# Nanobody mutations against a bacterial HTH cro/C1-type domain

The target was a bacterial protein containing an HTH (helix-turn-helix) cro/C1-type domain, and the binder was a 118-residue nanobody.

Target sequence: MSVPQSASPAGPPLGEQLRHWRRVRRISQLELASAAGSTPRYVSFIESGRAQPSRQMIGRLARALDVPLRERNVLLLAGGYAPAYTAEPLDSPSWTA

Starting nanobody: QVQLQESGGGLVQAGGSLRLSCAASGTISSINSMGWYRQAPGKEREFVATILGSGRTLYADSVKGRFTISRDNAKNTVYLQMNSLKPEDTAVYYCAVNLDIDKDEYYWGQGTQVTVSS

This is the structural model for those sequences.
């Protein structure tokens, strides 16, 4: 008896959520981009919804913002990706132990 | 208006150490973050390190374990302790201060030359 998998219909767009975390952490776009291996222009495009980041980029941004693991899944879902931190790791299978 | 005074640059042999300082003064209500960037001849300016108001530090991979950033909030001063220096660390080092996380409002120092000889 499984419930259909669906994205939360009420969640804010990914870019708005990332901007919110950045403001909570008091990190500038330049600092966030630097820590995530990106550019301030690309971060600005993501926040305004003008770019769709990869799953890996969302992960790097969330790590740079020190987003709690449970909340990182919310960001992944907002970006159109499956959760990573409550089901199965997406980056490396060698982490298991 | 924010004014930045950098010091501590110079010539040092590979394996040596330098400590950069940058004091911020002027009309400052608050400082969100203070950091260091560098530019080698013919290259783009690149990130080195930043320290946030929370005390959290961020480093470029190329300097992790060798450089340490710290700040003295009472003096509005940021420091960069550079150990195990390599010739590829040769660059002009710029202090950067961010006052507003939502705007491109960075203030930059004049730069201080760090030269690492082999």
């Amino acid at each position: 008896m499984s419930v259909p998998q669906s994205a939360s219909p009420a969640g804010p767009p990914l870019g708005e959520q990332l901007r919110h975390w950045r403001r909570v952490r008091r990190i500038s776009q330049l600092e966030l981009a630097s820590a995530a291996g990106s550019t301030p222009r690309y971060v600005s495009f993501i926040e305004s919804g003008r770019a769709q980041p990869s799953r890996q980029m969302i992960g790097r941004l969330a790590r740079a913002l020190d987003v709690p693991l449970r909340e990182r899944n919310v960001l992944l879902l907002a970006g159109g990706y499956a959760p990573a931190y409550t089901a199965e790791p997406l980056d490396s299978p060698s982490w298991t132990a | 208006q924010v004014q930045l005074q950098e010091s501590g640059g110079g010539l040092v042999q590979a394996g040596g150490s330098l400590r950069l300082s940058c004091a911020a003064s002027g009309t400052i209500s608050s400082i969100n973050s203070m950091g260091w960037y560098r530019q080698a001849p013919g290259k783009e300016r690149e990130f080195v390190a930043t320290i946030l108001g929370s005390g959290r530090t961020l480093y470029a991979d190329s300097v992790k374990g060798r450089f340490t950033i710290s700040r003295d909030n009472a003096k509005n001063t940021v420091y960069l302790q550079m150990n195990s220096l390599k010739p590829e660390d040769t660059a002009v080092y710029y202090c950067a201060v961010n006052l507003d996380i939502d705007k491109d409002e960075y203030y930059w120092g004049q730069g201080t030359q760090v030269t690492v000889s082999s």

The site on the target comprised helical residues R22, R23, R25, Q29, L30, E31, S34, A35 and A64, and loop residues R26, I27, S28 and D66. Numbering is sequential along each chain, rather than by an antibody scheme.

All structures and outcomes here are computed predictions, plausible but untested by experiment. Each nanobody mutant was made from, and compared with, the best design up to that point, called the baseline.

## 1. Mutant S33G

S33G removed a CDR1 hydroxyl that hydrogen-bonded to target E31. Relative to the starting design, the mutation seemed to disfavor complex formation. No reliable binding pose emerged, possibly because glycine both gives up that bond and loosens the loop.

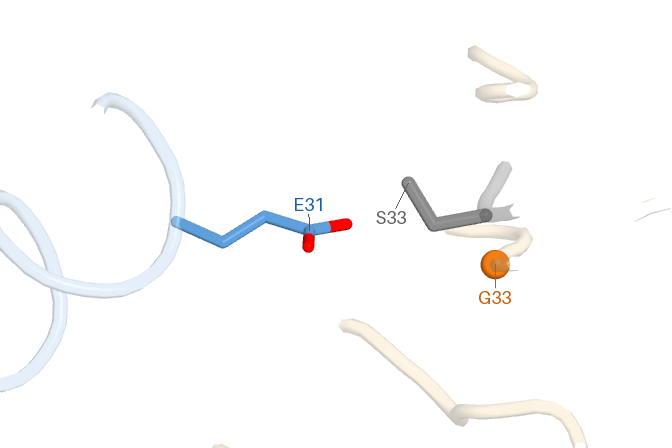
S33G is shown near target E31, with the old side chain gray, the new one orange and target residues blue. Here and below, any dashes link polar atoms that lie close in one sampled model; the description keeps to bonds found in a majority of the models.

## 2. Mutant N32F

N32F replaced a CDR1 asparagine that lay against target R26 and hydrogen-bonded to its backbone. The mutant was predicted to bind far less tightly than the baseline. Its placement was uncertain, perhaps because a phenyl ring is bulkier than an amide and cannot make the same bond.

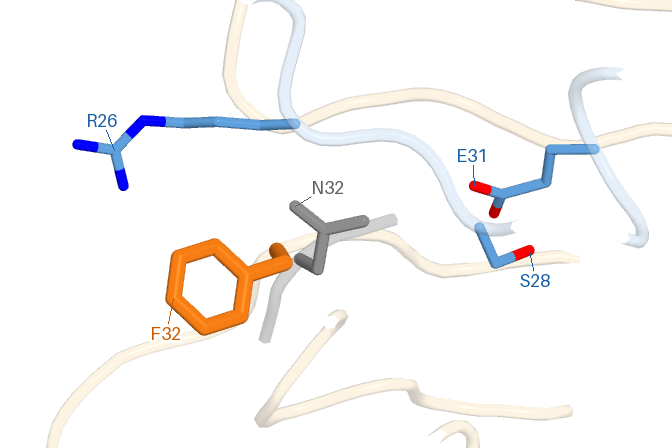
N32F is shown with target R26, S28 and E31.

## 3. Mutant T50Y

T50Y enlarged a CDR2 residue that touched and hydrogen-bonded to target E31. The computed effect was to weaken binding greatly, and no dependable pose was found. Tyrosine keeps a hydroxyl, but probably holds it too far out for a position so close to the glutamate.

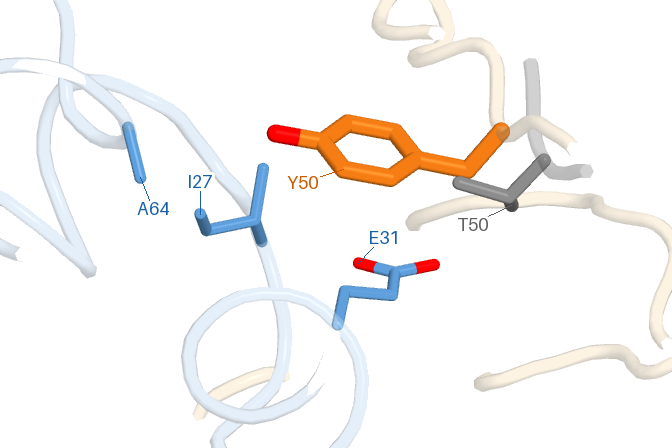
T50Y is shown with target I27, E31 and A64.

## 4. Mutant L52R

L52R put a positive charge in CDR2, where leucine had rested against target I27. The mutation appeared to favor complex formation in the model and entered the baseline.

R52 kept that contact, reached target R26 and formed a salt bridge with target E31. Binder R56 exchanged its hydrogen bond to the target A64 backbone for contact with target R25 and a salt bridge with target D66. Arginine likely suited position 52 because its hydrocarbon stem can pack like leucine while its tip pairs with an acid.

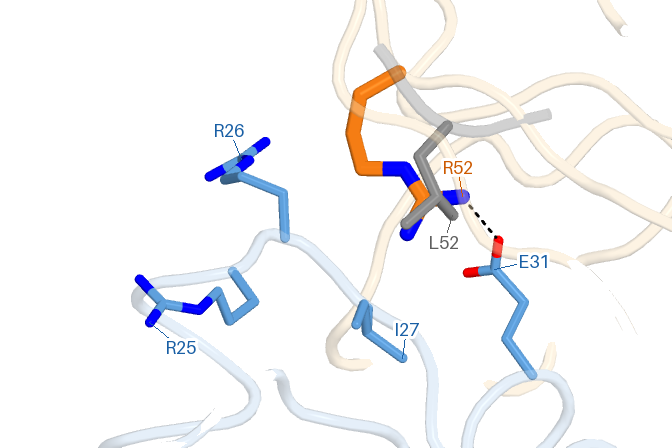
L52R is shown with target R25, R26, I27 and E31.

## 5. Mutant L58F

L58F introduced a ring at a CDR2 position that contacted target E31 and A35. This mutant was expected to bind much less tightly than the baseline. The model could not place it reliably, suggesting that the space against the target helix was too tight for a rigid aromatic group.

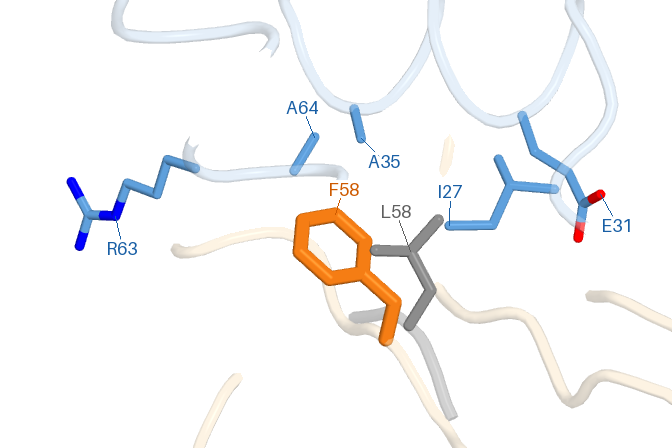
L58F, overlaid on the baseline pose, is shown with target I27, E31, A35, R63 and A64.

## 6. Mutant S33N

S33N substituted an amide for the hydroxyl bonded to target E31. Its predicted effect was to weaken binding. N33 still hydrogen-bonded to the glutamate, so the contacts did not explain the decline.

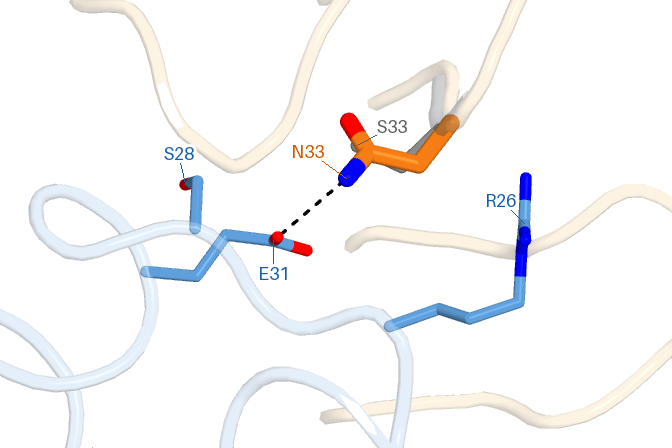
S33N is shown with target R26, S28 and E31.

## 7. Mutant D102R

D102R reversed the charge of a CDR3 residue that formed salt bridges with target R19 and R23. Relative to the baseline, it seemed to disfavor the modelled complex.

R102 found no lasting partner. Neighboring binder I101 shifted toward target I27 and S28, losing contact with target R23 and its backbone hydrogen bond to target R22. Repulsion from the arginine-rich patch was a likely cause.

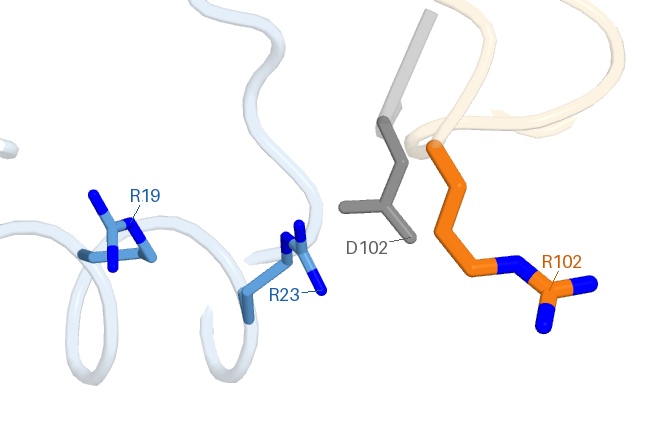
D102R is shown with target R19 and R23.

## 8. Mutant Y106W

Y106W replaced a CDR3 tyrosine that lay against target S28 and L30 and hydrogen-bonded to the former. The mutant was predicted to bind more tightly and became the baseline.

W106 contacted target L30 and E31, and binder framework residue Y37 gained a hydrogen bond to target S34. The broader ring may have covered this part of the helix well enough to outweigh the lost bond.

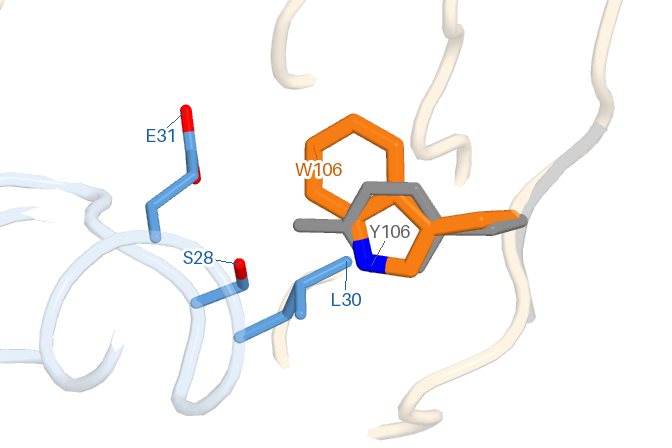
Y106W is shown with target S28, L30 and E31.

## 9. Mutant I101Y/D104P

I101Y and D104P were made together in CDR3. I101 had contacted target R23 and R26, while D104 only grazed target L30 and P40. The pair strengthened computed binding, and both mutations were carried forward.

Y101 spread across target R22, R23, R26 and I27, whereas P104 made no persistent contact. Binder D102 switched its salt bridging from target R19 and R23 to R22. An aromatic ring can lie favorably against arginines, and proline may have stiffened the loop, but their contributions could not be separated.

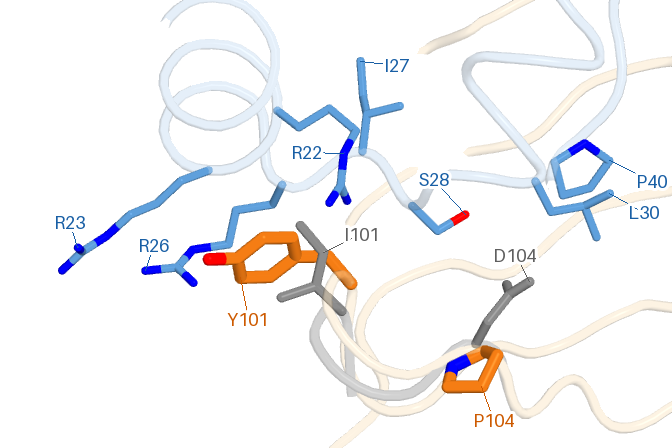
I101Y and D104P are shown with target R22, R23, R26, I27, S28, L30 and P40.

## 10. Mutant R52L

R52L restored leucine in place of the arginine that contacted target R26 and I27 and paired with target E31. The reversion appeared to disfavor complex formation strongly in the model.

L52 only brushed the target. Binder R56 returned to the target A64 backbone, and framework contacts with target S34 and A35 were lost. The salt bridge at position 52 therefore probably helped to seat the wider interface.

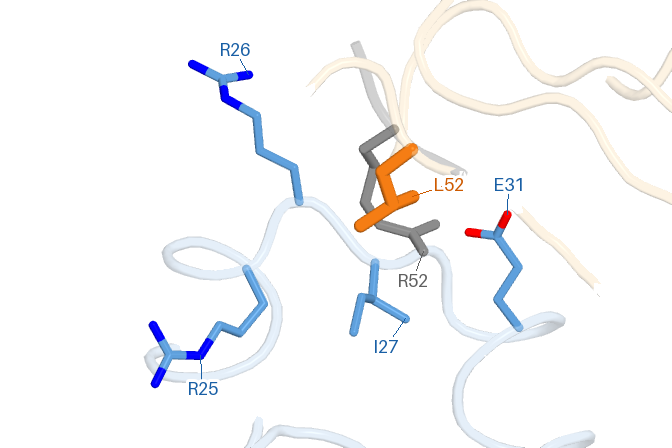
R52L is shown with target R25, R26, I27 and E31.

## 11. Mutant Y101D

Y101D replaced the ring lying across target R22, R23, R26 and I27 with a short acid. The mutant was predicted to bind far less tightly and had no well-defined pose. Although aspartate complements arginine in charge, this position apparently needed a broad packing surface.

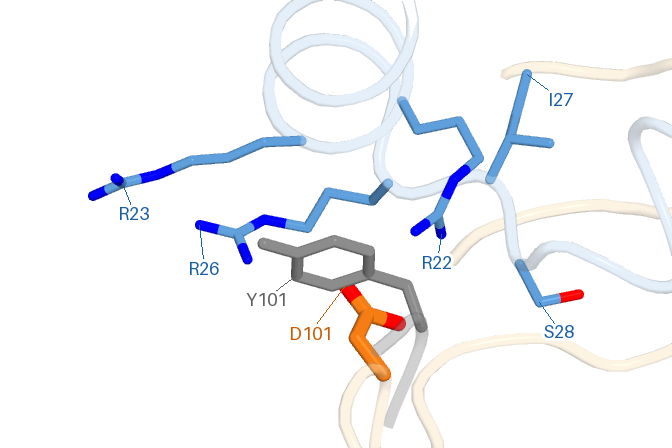
Y101D, overlaid on the baseline pose, is shown with target R22, R23, R26, I27 and S28.

## 12. Mutant T50Y/Y101E

T50Y altered a hydrogen-bond partner of target E31, and Y101E removed the ring from the target's arginine patch. Together they greatly weakened predicted binding, leaving the pose unresolved. T50Y had already fared poorly alone on the starting design, so the loss could not be assigned to the glutamate.

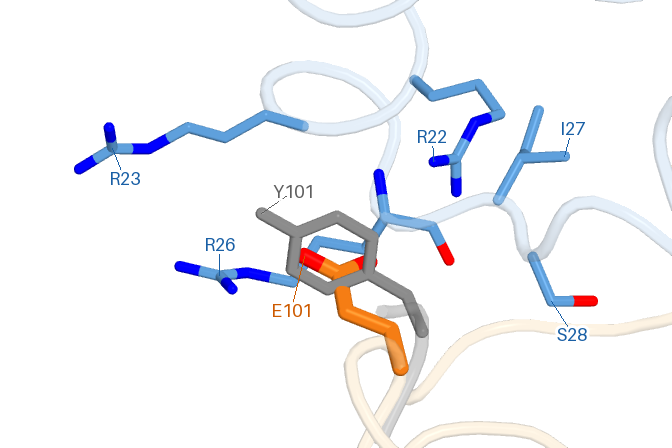
Y101E, overlaid on the baseline pose, is shown with target R22, R23, R26, I27 and S28.

## 13. Mutant S33G

S33G again removed the hydroxyl bonded to target E31, now in a baseline carrying R52, Y101, P104 and W106. It seemed to disfavor the computed complex strongly. G33 held no stable contact, and a new hydrogen bond from binder R52 to the target R26 backbone apparently did not compensate.

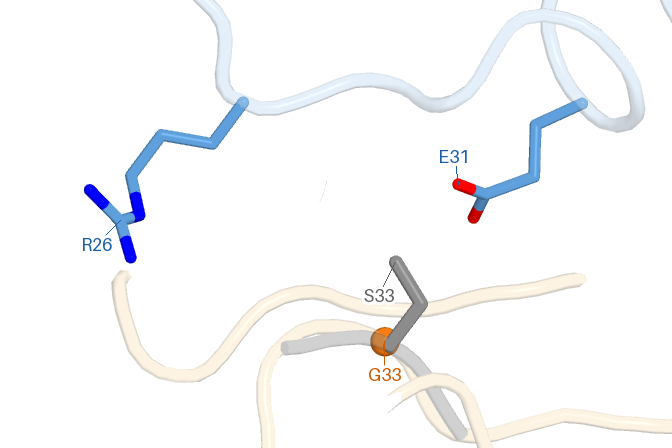
S33G is shown with target R26 and E31.

## 14. Mutant Y101L

Y101L put an aliphatic side chain in place of the ring contacting target R22, R23, R26 and I27. The mutant was expected to bind less tightly than the baseline.

L101 kept most of these partners but traded target R22 for S28, and the binder D102 salt bridge moved from target R22 to R23. Leucine fared better than aspartate had, suggesting that nonpolar bulk supplied part of what tyrosine offered.

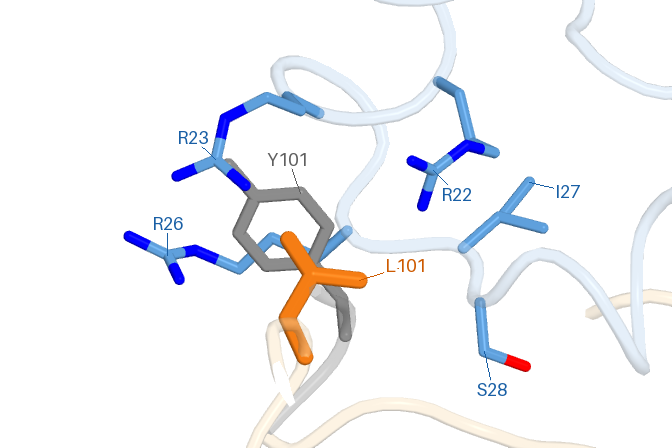
Y101L is shown with target R22, R23, R26, I27 and S28.

## 15. Mutant N32I

N32I replaced the amide that hydrogen-bonded to the target R26 backbone. The predicted effect was a large weakening of binding, with no trustworthy pose. Isoleucine, like phenylalanine, cannot form that bond, which pointed to a need for a polar side chain here.

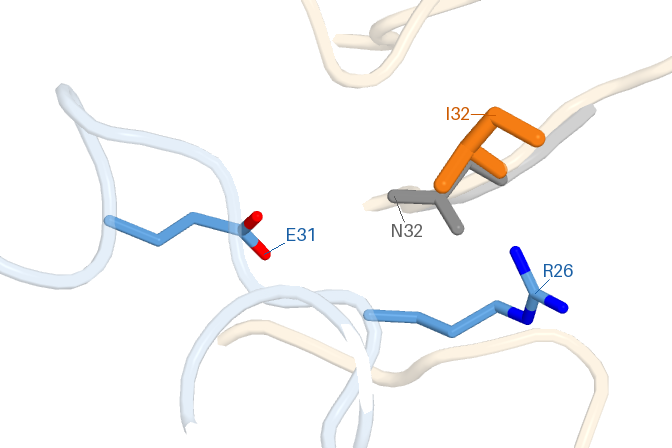
N32I, overlaid on the baseline pose, is shown with target R26 and E31.

## 16. Mutant S33N

S33N retested asparagine at the serine bonded to target E31. Relative to the current baseline, it appeared to disfavor complex formation strongly in the model.

N33 touched and hydrogen-bonded to the glutamate, but binder R52 lost contact with target I27, and binder Y101 with target R22. The larger side chain may have displaced its neighbors, although contacts gained elsewhere left this explanation uncertain.

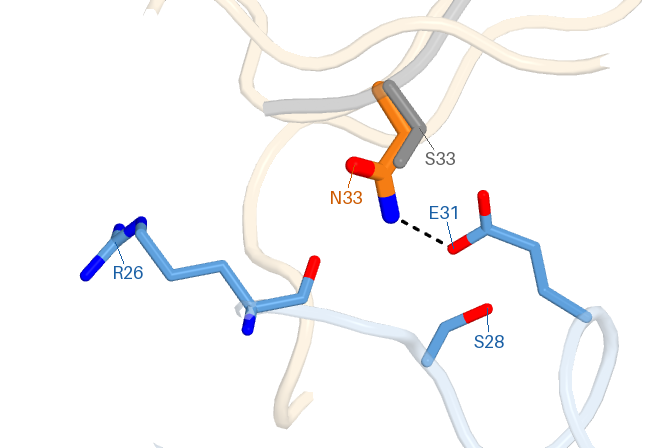
S33N is shown with target R26, S28 and E31.

## 17. Mutant R56L

R56L removed a CDR2 charge that paired with target D66 but also lay against the like-charged target R25. The mutant was predicted to bind about as tightly as the baseline, and R56 was retained. L56 still touched target R25, and relief of repulsion may have offset the lost salt bridge.

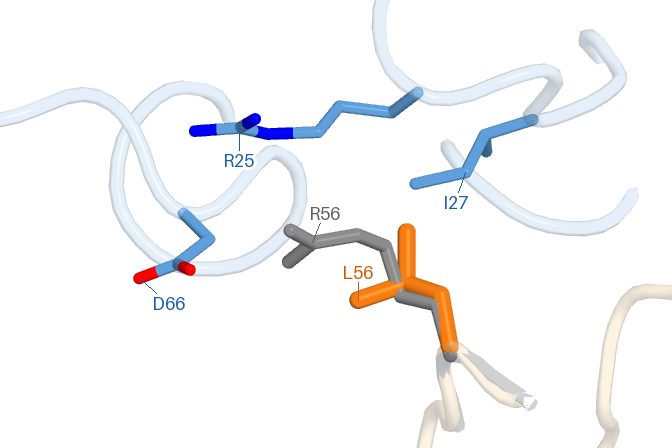
R56L is shown with target R25, I27 and D66.

## 18. Mutant S33L/Y101K

S33L removed the hydroxyl bonded to target E31, while Y101K replaced the ring among the target arginines with a cation. The combination sharply weakened computed binding and gave no credible pose. A lost hydrogen bond and charge repulsion were both plausible causes, and neither mutation was tested alone.

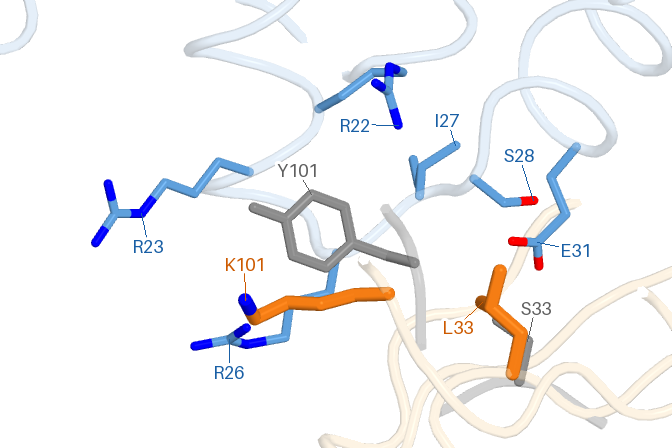
Y101K and S33L, overlaid on the baseline pose, are shown with target R22, R23, R26, I27, S28 and E31.

## 19. Mutant N98P

N98P changed a CDR3 residue that made only glancing contact with target S28. It seemed to disfavor the modelled complex strongly, and the pose was indeterminate. So slight a contact did not account for this, but proline may have distorted the loop carrying Y101, D102 and W106.

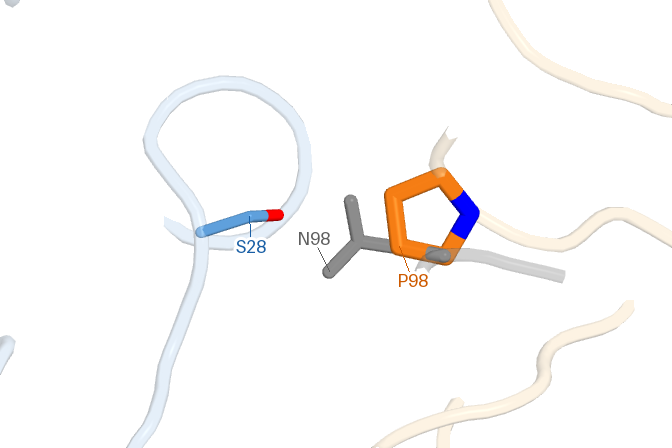
N98P, overlaid on the baseline pose, is shown with target S28.

## What the predictions favored

The best design was mutant 9, carrying L52R, I101Y, D104P and Y106W. It was predicted to bind far better than the start, with a confidently modelled interface.

Final nanobody: QVQLQESGGGLVQAGGSLRLSCAASGTISSINSMGWYRQAPGKEREFVATIRGSGRTLYADSVKGRFTISRDNAKNTVYLQMNSLKPEDTAVYYCAVNLDYDKPEWYWGQGTQVTVSS

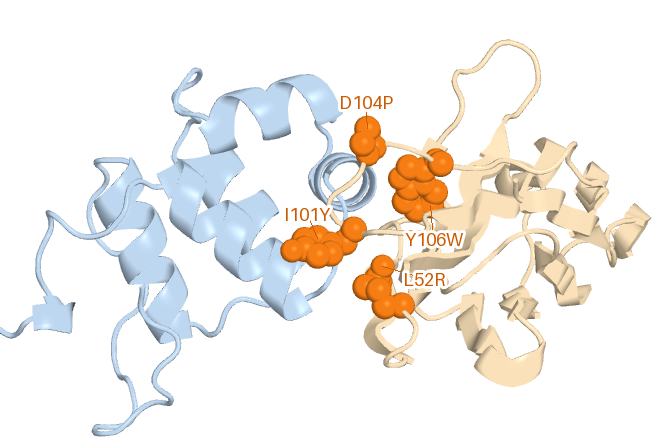
The final complex is shown with the target pale blue, the binder pale orange and side chains that differ from the start as orange spheres.

The predictions favored surrounding target E31 with small hydroxyl residues at binder positions 33 and 50 and an arginine at 52. At the target's arginine-rich patch, they favored an aromatic ring at binder 101, an acid at 102 and an asparagine at 32 bonded to the target R26 backbone. Along the helix bearing target L30, S34 and A35, binder W106 and framework residues Y37 and F47 supplied aromatic packing, with L58 nearby. Position 56 accepted arginine or leucine, and the separate value of P104 remained unknown.

The predictions argued against nonpolar residues at binder 32, glycine or asparagine at 33, larger rings at 50 or 58, leucine at 52, aspartate or leucine at 101, a positive charge at 102 and proline at 98.